# Reading a nanobody interface on a Panicum basic blue protein-like target, one mutation at a time

The most distinctive residue of this site is an arginine on the target, exposed in a loop right beside an isoleucine. A binder here has to deal with a positive charge and a greasy patch at once, and several acidic residues and more isoleucines lie close by. The target is a basic blue protein-like protein from Panicum, a relative of the small copper proteins of plants. The binder is a nanobody, a single antibody domain that makes contact through three loops, CDR1, CDR2 and CDR3.

Both the structures and the binding outcomes below come from computer prediction; nothing here was measured.

Target sequence: MVAAESRLWPVGDSHGWTFGVLGWPNYKPIKAGDVLWFKYPRGVHNVVQVHEPGHYSTCDIPDNATIWTSGDNRITIPRGMSFICGIRDHCKNGLKIAVTAS

Starting nanobody: QVQLVESGGGLVRTGGSLRLSCAASGSISGDSIIKWYRQAPGLQREWIATINELGNPHYASSVEGRFTGSRENEETVYLYLNNLEPEDTAVYYCEVRDLLTNLRYWGQGTQVTVSS

Modelled complex:
């Protein structure tokens, strides 16, 4: 029985935070309080948290967005959240995820 | 560490034009967002233009249609100021946000003065 302990989710499974992750969160039972693990080569991608409707779909980086750059980021999500790569055209080419959490 | 220098300011009459430059001491990565701000005496800094990571510009309504931002190369960005009005009098600043380090850099500013 899961006793409200948070779960660690490797984003993109063994491939990591890279192109092709768009559908990765589909059908995953991600819950509030779980941890998303973004792994990628430093200097190649970043992780941008987006909150507003539309920023995810248009790949806009809000001025006050939280950005991670280290290549190994573990992010606890309090609710459903969306993340994009803000580097060049990576988000427009599908390097983004929208996570639903229960 | 990037150092930024704005230049191209000066005294100009109403209706005049200026080209401001923002020059980096190193490379401004193509993975950077570039913003222009201005600050008139006694007022808070006002955002006026953004050039996003893809090179697409966006402007504040107060300057849209009159100002044009562009990226010249990895070391230099321009802001073209047209149809200047006395209300445009301010110190103009560029900001670079490096998206690979999440660091922000500011220049010292360049003065623009618009006379009647």
């Amino acid at each position: 029985m899961v006793a409200a302990e948070s779960r660690l989710w490797p984003v993109g499974d063994s491939h990591g935070w890279t192109f092709g992750v768009l559908g990765w969160p589909n059908y995953k039972p991600i819950k509030a309080g779980d941890v998303l693990w973004f792994k990628y080569p430093r200097g190649v991608h970043n992780v941008v948290q987006v909150h507003e409707p539309g920023h995810y779909s248009t790949c806009d980086i809000p001025d006050n967005a939280t950005i991670w750059t280290s290549g190994d980021n573990r992010i606890t999500i309090p609710r459903g959240m969306s993340f994009i790569c803000g580097i060049r055209d990576h988000c427009k080419n599908g390097l983004k995820i929208a996570v639903t959490a229960s | 560490q990037v150092q930024l220098v704005e230049s191209g300011g000066g005294l100009v009459r109403t209706g005049g034009s200026l080209r401001l430059s923002c020059a980096a001491s190193g490379s401004i990565s193509g993975d950077s967002i570039i913003k222009w701000y201005r600050q008139a005496p006694g007022l808070q800094r006002e955002w006026i233009a953004t050039i996003n990571e893809l090179g697409n510009p966006h402007y504040a309504s107060s300057v849209e249609g009159r100002f044009t931002g562009s990226r010249e190369n990895e070391e230099t960005v321009y802001l073209y100021l047209n149809n200047l009005e006395p209300e445009d009098t301010a110190v103009y600043y560029c900001e670079v946000r490096d998206l690979l380090t999440n660091l922000r850099y500011w220049g010292q500013g360049t003065q623009v003065t618009v006379s009647s």

Numbering simply runs along each chain, so it will not match standard antibody schemes. The arginine is the target's Arg88, next to Ile87. In the starting design, the binder's Asp31 (CDR1) forms a salt bridge with Arg88, and Leu54 (CDR2) packs against it. Ile33 (CDR1) and Leu99 (CDR3) cover the target's Ile61, while Leu100 (CDR3) covers Gly43 and Ile87. Lys35 (CDR1) pairs with Asp63, and Arg97 (CDR3) reaches the 63–67 stretch.

Each trial below is compared with the template, meaning the best design so far.

## R97M + R104G

These two CDR3 mutations leave predicted binding greatly reduced, so the template stays. Arg97 had hydrogen-bonded through its side chain to the backbone of the target's Asp63 and Ala65 while packing on Ile67; Arg104 also reached the backbone of Asp63. The modelled variant has no reliable placement on the target. Methionine and glycine cannot replace the arginines' side-chain hydrogen bonds, which probably matters, though the two changes are not separated.

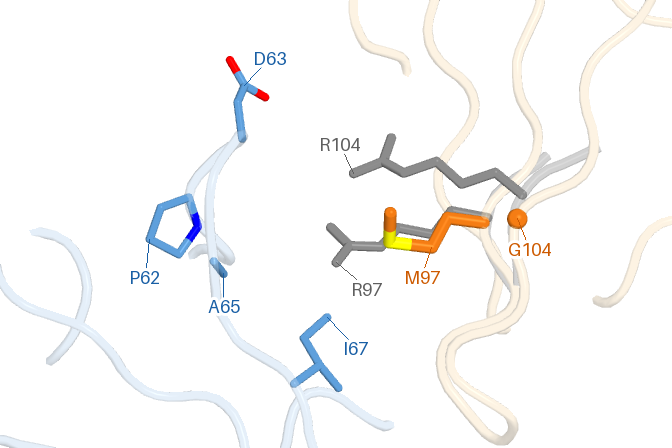
Close-up of R97M + R104G, with the old side chains in gray, the new in orange and the target's Pro62, Asp63, Ala65 and Ile67 in blue. Only one of the repeated predictions is pictured each time, with dashes for its possible hydrogen bonds; the text goes by what most predictions agree on, which may be fewer bonds.

## L54R

Predicted binding is essentially unchanged by this CDR2 mutation, and the template stays. Leu54 packed on the target's Arg88. Arg54 instead pairs with Asp60 and hydrogen-bonds to the backbone of Cys59, but it also lies close to Lys92. The gain from one charge may be offset by repulsion from the other.

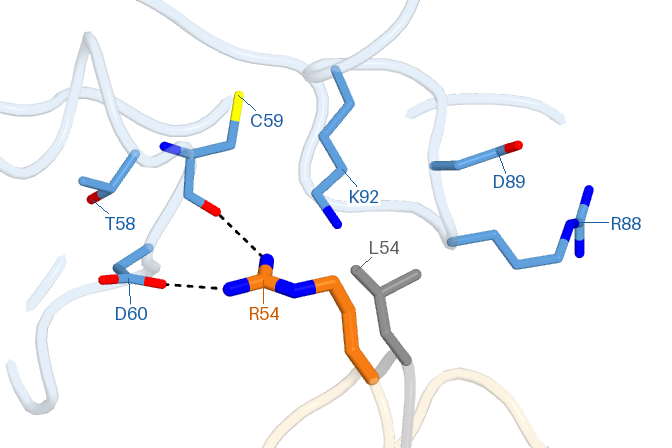
Close-up of L54R near the target's Cys59, Asp60, Arg88 and Lys92.

## E53Q + N102D

With one mutation in CDR2 and one in CDR3, predicted binding is improved, and this pair becomes the new template. Glu53 made only glancing contacts; Gln53 hydrogen-bonds to the backbone of the target's Cys59 and packs on Ile61. Nearby, the binder's Asn52 gains a hydrogen bond to Asp60. Asn102, by contrast, gives up its hydrogen bond to the backbone of Ile67, and Asp102 only grazes Ile67 and Thr69. The neutral glutamine probably suits a site containing Asp60 better than glutamate did, but the pair was tested together.

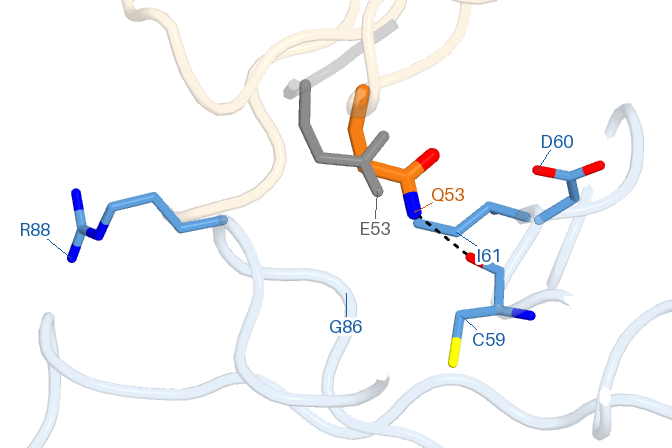
Close-up of E53Q near the target's Cys59, Asp60, Ile61, Gly86 and Arg88.

## R97Y + R104H

Predicted binding drops a long way with this CDR3 pair, so the template is kept. Tyr97 still packs on the target's Ile67 but loses Arg97's hydrogen bond to the backbone of Ala65. Arg104 had been only lightly placed near Asn64, and His104 finds no lasting partner. An aromatic ring seems able to supply the packing at position 97 without the polar half of arginine's job, although H104 may contribute too.

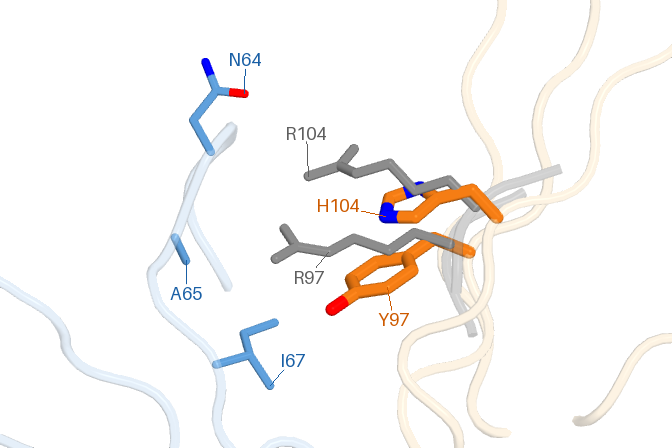
Close-up of R97Y + R104H near the target's Asn64, Ala65 and Ile67.

## N56R

This single CDR2 mutation improves predicted binding and is carried forward. Asn56 merely brushed the target's Asp60. Arg56 packs on Asp60 and forms a salt bridge with it, and the binder's Leu54 now packs there as well. Opposite charges offer a natural explanation, even with Lys92 close enough to repel the arginine somewhat.

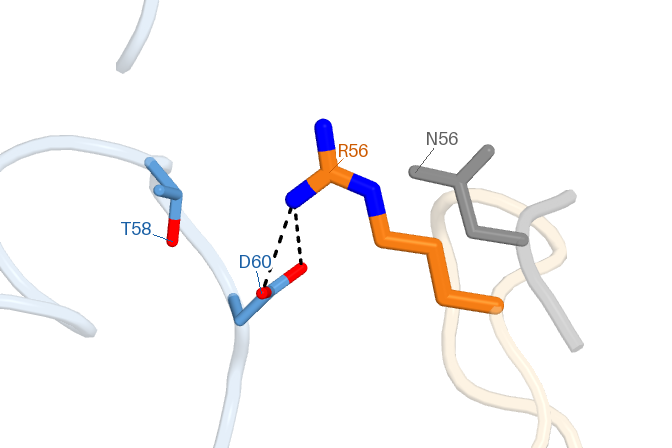
Close-up of N56R near the target's Thr58 and Asp60.

## G55D

Here predicted binding is greatly reduced, and the template stays. Gly55, in CDR2, had no steady contact of its own. Asp55 pairs with the target's Lys92 but sits near the like-charged Asp60, and the whole modelled pose shifts. Asn52 loses its hydrogen bond to Asp60, and Gln53 loses its contacts with Cys59 and Ile61. The new salt bridge probably costs more than it brings, by disturbing these neighbors.

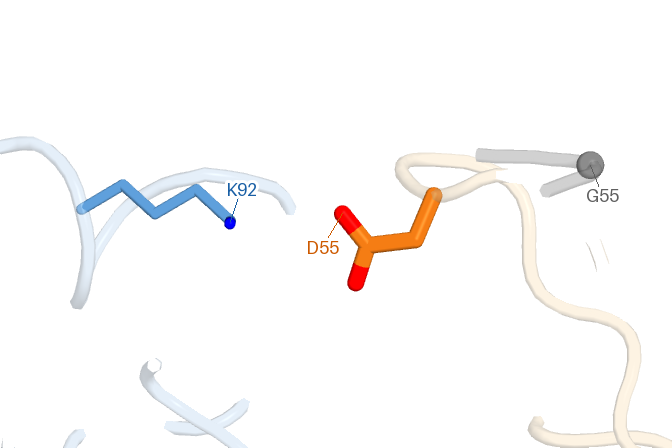
Close-up of G55D near the target's Lys92, with the old binder laid onto the new pose.

## D102N

Returning this CDR3 position to asparagine gives reduced predicted binding; the template keeps Asp102. Asn102 packs on the target's Ile67, where Asp102 only grazed Ile67 and Thr69. Arg56 gains a hydrogen bond to the backbone of Thr58, but it and Leu54 lose their packing on Asp60. The local contacts at position 102 do not explain the preference for aspartate.

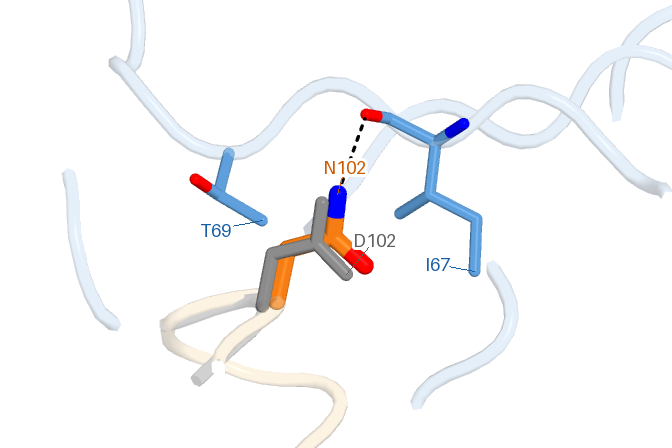
Close-up of D102N near the target's Ile67 and Thr69.

## D31V + R56K

A CDR1 mutation joined to a CDR2 mutation leaves predicted binding about the same, so neither is adopted. Val31 still packs on the target's Arg88 but has lost Asp31's salt bridge, while the binder's Gly30 gains a backbone-to-backbone hydrogen bond with Arg88. Lys56 keeps the salt bridge with Asp60, as expected from its matching charge. Any separate effects could be cancelling out.

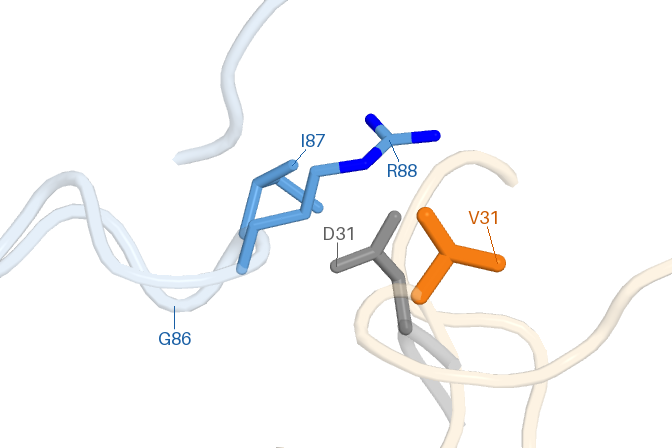
Close-up of D31V near the target's Gly86, Ile87 and Arg88.

## D31T + I34V

This CDR1 pair improves predicted binding and becomes the new template. Asp31 had a salt bridge to the target's Arg88 and packed on Ile87; Thr31 touches both only lightly. Position 34 has no steady target contact before or after. Elsewhere, Gly30 pairs with Arg88 backbone to backbone, Gln53 packs on Gly86, and Arg56 hydrogen-bonds to the backbone of Thr58. These gains may outweigh the lost salt bridge, but the credit cannot be divided between the two mutations.

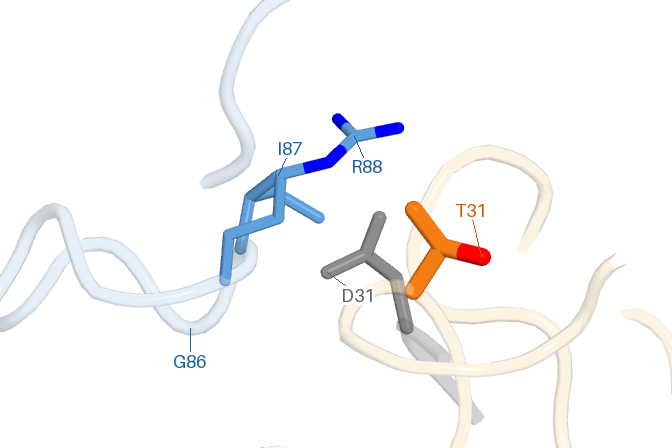
Close-up of D31T near the target's Gly86, Ile87 and Arg88.

## T31D + D102N

Predicted binding is reduced when these CDR1 and CDR3 mutations are combined, and the template stands. Asp31 restores the salt bridge with the target's Arg88, and Asn102 again packs on Ile67. Meanwhile, Gln53 loses its packing on Gly86. Since D102N was also unfavorable alone in the earlier template, it may account for some of the drop.

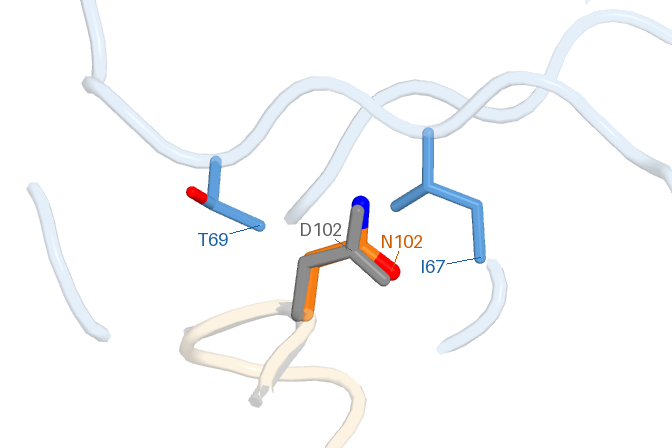
Close-up of D102N, from the T31D + D102N trial, near the target's Ile67 and Thr69.

## L100Q

For this CDR3 mutation, predicted binding is reduced and the template remains. Leu100 packed on the target's Gly43 and Ile87. Gln100 swaps that for a hydrogen bond to the backbone of Gly43, and Gln53 lets go of Gly86. A polar side chain is likely a poorer partner for Ile87 than leucine.

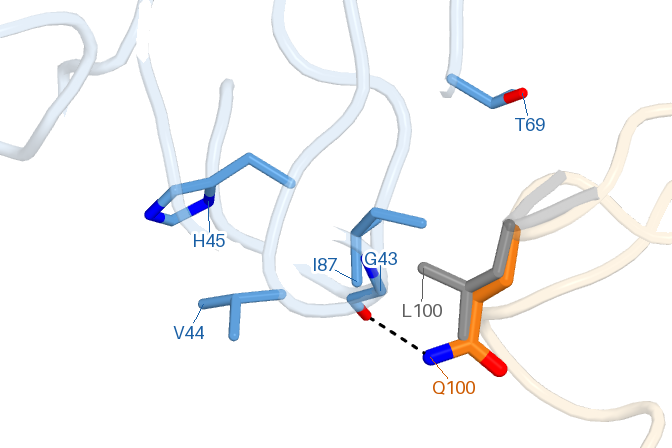
Close-up of L100Q near the target's Gly43, Val44, His45, Thr69 and Ile87.

## T31D + H58Y

Pairing a CDR1 mutation with a CDR2 mutation gives reduced predicted binding, so neither is kept. Asp31 regains its salt bridge with the target's Arg88. His58 had only skimmed Asp63, whereas Tyr58 hydrogen-bonds to Asp60. Both positions gain a polar contact, so apart from Gln53's lost packing on Gly86, the contacts give little reason for the result.

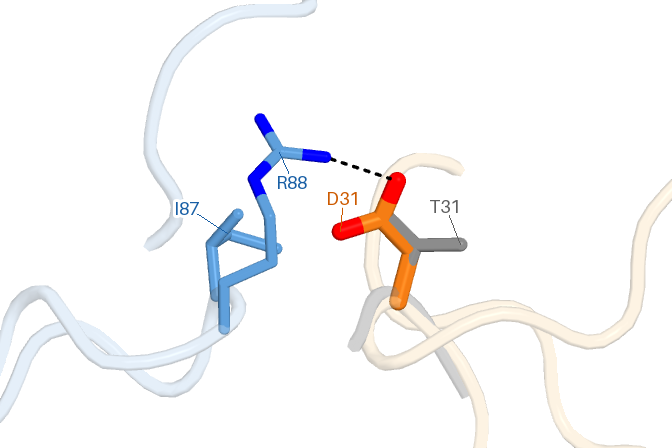
Close-up of T31D near the target's Ile87 and Arg88.

## R97K + D102E

Two like-for-like charge mutations in CDR3 reduce predicted binding, and the template is retained. Lys97 barely reaches the target's Ile67 and loses Arg97's hydrogen bond to the backbone of Ala65. Glu102 does pack on Ile67 and Thr69, and Thr31 packs on Arg88. Positive charge alone apparently does not replace what arginine does at position 97, though D102E may share the blame.

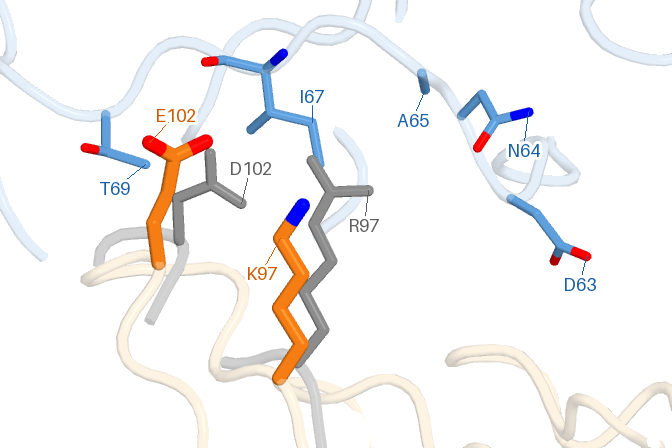
Close-up of R97K + D102E near the target's Asp63, Asn64, Ala65, Ile67 and Thr69.

## H58Y

Alone, this CDR2 mutation leaves predicted binding essentially unchanged, and the template stays. Tyr58 hydrogen-bonds to the target's Asp60, and the binder's Lys35 gains a salt bridge with Asp63. Against that, Gln53 loses its packing on Gly86 and Arg56 its hydrogen bond to Thr58. Gains and losses seem to balance. The earlier drop with T31D + H58Y therefore points toward T31D.

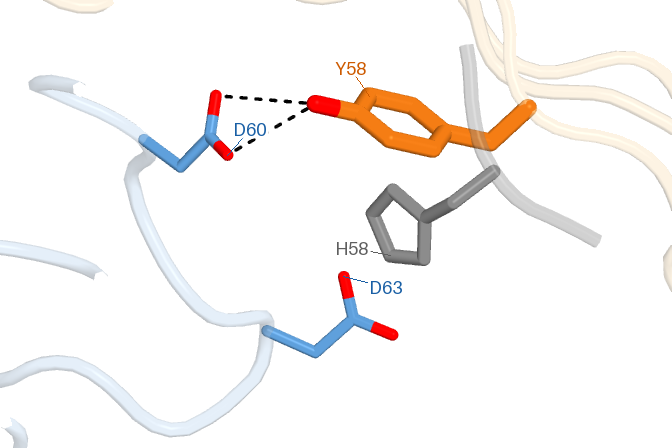
Close-up of H58Y near the target's Asp60 and Asp63.

## L100W

Predicted binding is reduced by this CDR3 mutation, leaving the template in place. Trp100 covers the target's Gly43 and Ile87 as leucine did, and adds Val44. However, Gly30 loses its backbone pairing with Arg88, and Gln53 its packing on Gly86. The bulk of tryptophan may disturb the fit around it.

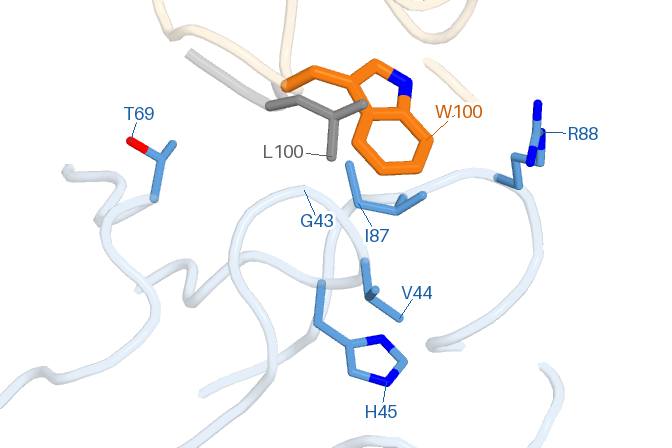
Close-up of L100W near the target's Gly43, Val44, His45, Ile87 and Arg88.

## R97G

Removing the side chain at this CDR3 position reduces predicted binding, and the template keeps Arg97. Gly97 has no steady contact with the target, so both the hydrogen bond to the backbone of Ala65 and the packing on Ile67 disappear. Glycine has no side chain with which to replace either.

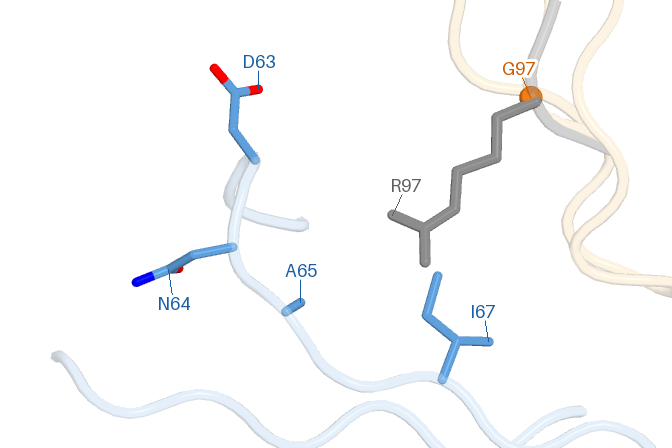
Close-up of R97G near the target's Asp63, Asn64, Ala65 and Ile67.

## Q53E + L54Q

Together, these neighboring CDR2 mutations greatly reduce predicted binding; the template stays. Glu53 loses Gln53's hydrogen bond to the backbone of the target's Cys59 and only skims Ile61. Gln54 gives up leucine's packing on Cys59 and Lys92 for a hydrogen bond to the backbone of Arg88. Arg56 also loses its bond to Thr58. The lost contacts fit the drop, but the two mutations cannot be ranked.

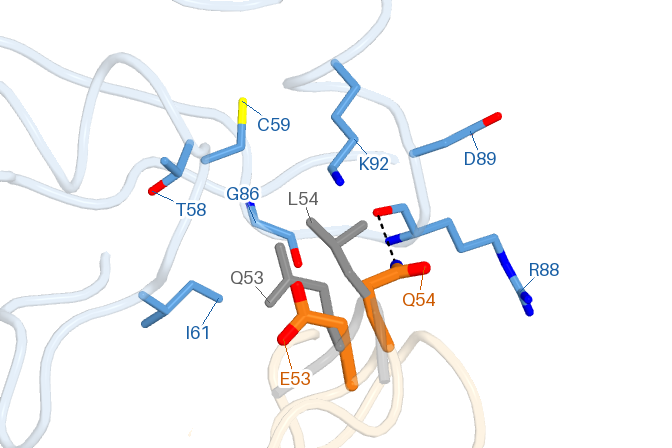
Close-up of Q53E + L54Q near the target's Cys59, Ile61, Gly86, Arg88 and Lys92.

## R97E

Reversing the charge at this CDR3 position leaves predicted binding greatly reduced, and the template is unchanged. Arg97's contacts with the target's Ala65 and Ile67 have no dependable replacement, because the model finds no trustworthy placement for the variant. A negative side chain is probably unwelcome so near Asp63.

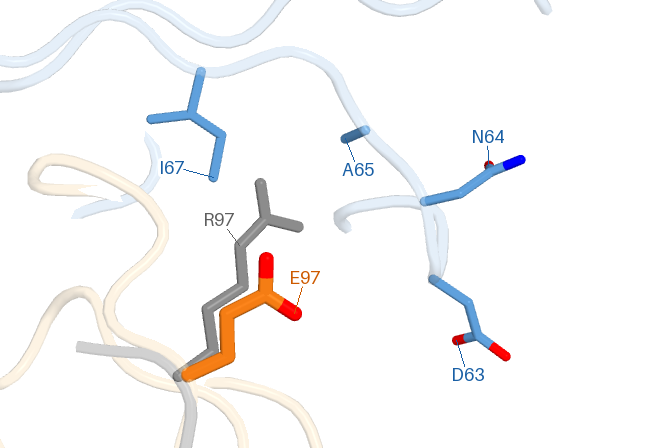
Close-up of R97E near the target's Asp63, Ala65 and Ile67, with the variant laid onto the earlier design's pose.

## T31H + L100I

Predicted binding is reduced with this CDR1 and CDR3 pair, so the template holds. His31 packs on the target's Ile87, and Ile100 still covers Gly43 and Ile87, much as leucine did. Gln53 loses its packing on Gly86, but H58Y showed the same loss without a drop. The contacts do not settle the cause.

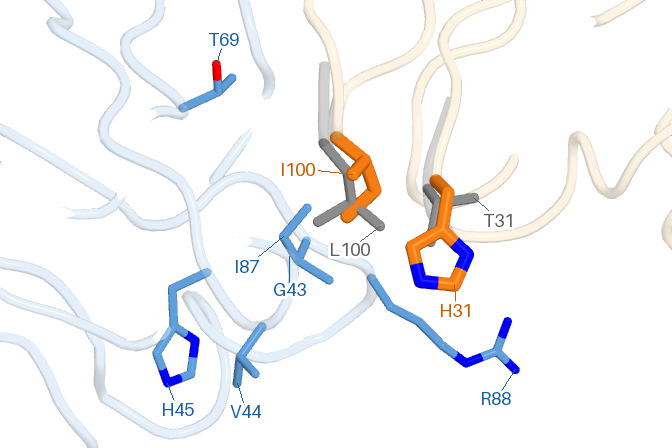
Close-up of T31H + L100I near the target's Gly43, Val44, Ile87 and Arg88.

## The final design

The best design overall is the template that came from D31T + I34V. It carries D31T, I34V, E53Q, N56R and N102D, and its predicted binding is far better than the start's. Confidence in the modelled interface is moderate.

Final nanobody: QVQLVESGGGLVRTGGSLRLSCAASGSISGTSIVKWYRQAPGLQREWIATINQLGRPHYASSVEGRFTGSRENEETVYLYLNNLEPEDTAVYYCEVRDLLTDLRYWGQGTQVTVSS

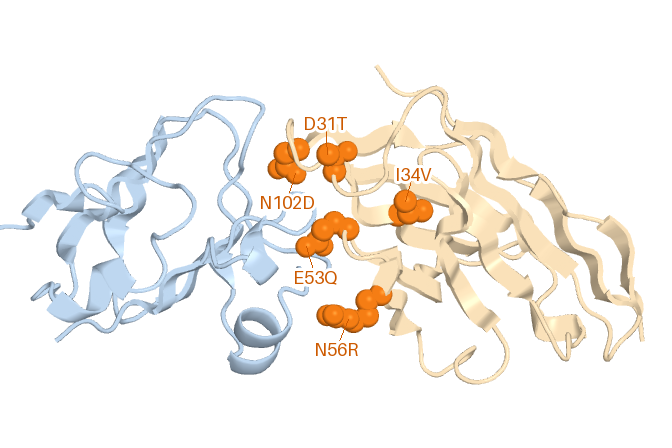
The whole final complex, with the target in pale blue, the binder in pale orange and the side chains that differ from the start as orange spheres.

## What this target wants from a binder

The predictions favor arginine at position 97 most consistently. It combines a hydrogen bond to the backbone of the target's Ala65 with packing on Ile67, and no replacement tried there, alone or in a pair, holds up. Glutamate is especially poor.

At position 100, they favor a medium-sized greasy side chain over Gly43 and Ile87. Leucine does better than glutamine or tryptophan; isoleucine remains uncertain, because it was tried only alongside T31H.

Around the target's Asp60, a positive side chain at position 56 is favored, and arginine is the one with a clear gain. Neutral glutamine at 53 looks better than glutamate, although every test there included a second mutation. Position 54 tolerated arginine in the starting design, while its glutamine was tested only with Q53E. Glycine at 55 is worth keeping, and 58 accepts histidine or tyrosine about equally.

Two lessons warn against counting contacts. Aspartate at 102 is favored over asparagine despite touching less, and threonine at 31 appears preferable to aspartate despite losing a salt bridge with Arg88. The predictions therefore favor preserving the arrangement of neighboring loops, and avoiding new charges or bulk that gain one contact while disturbing others.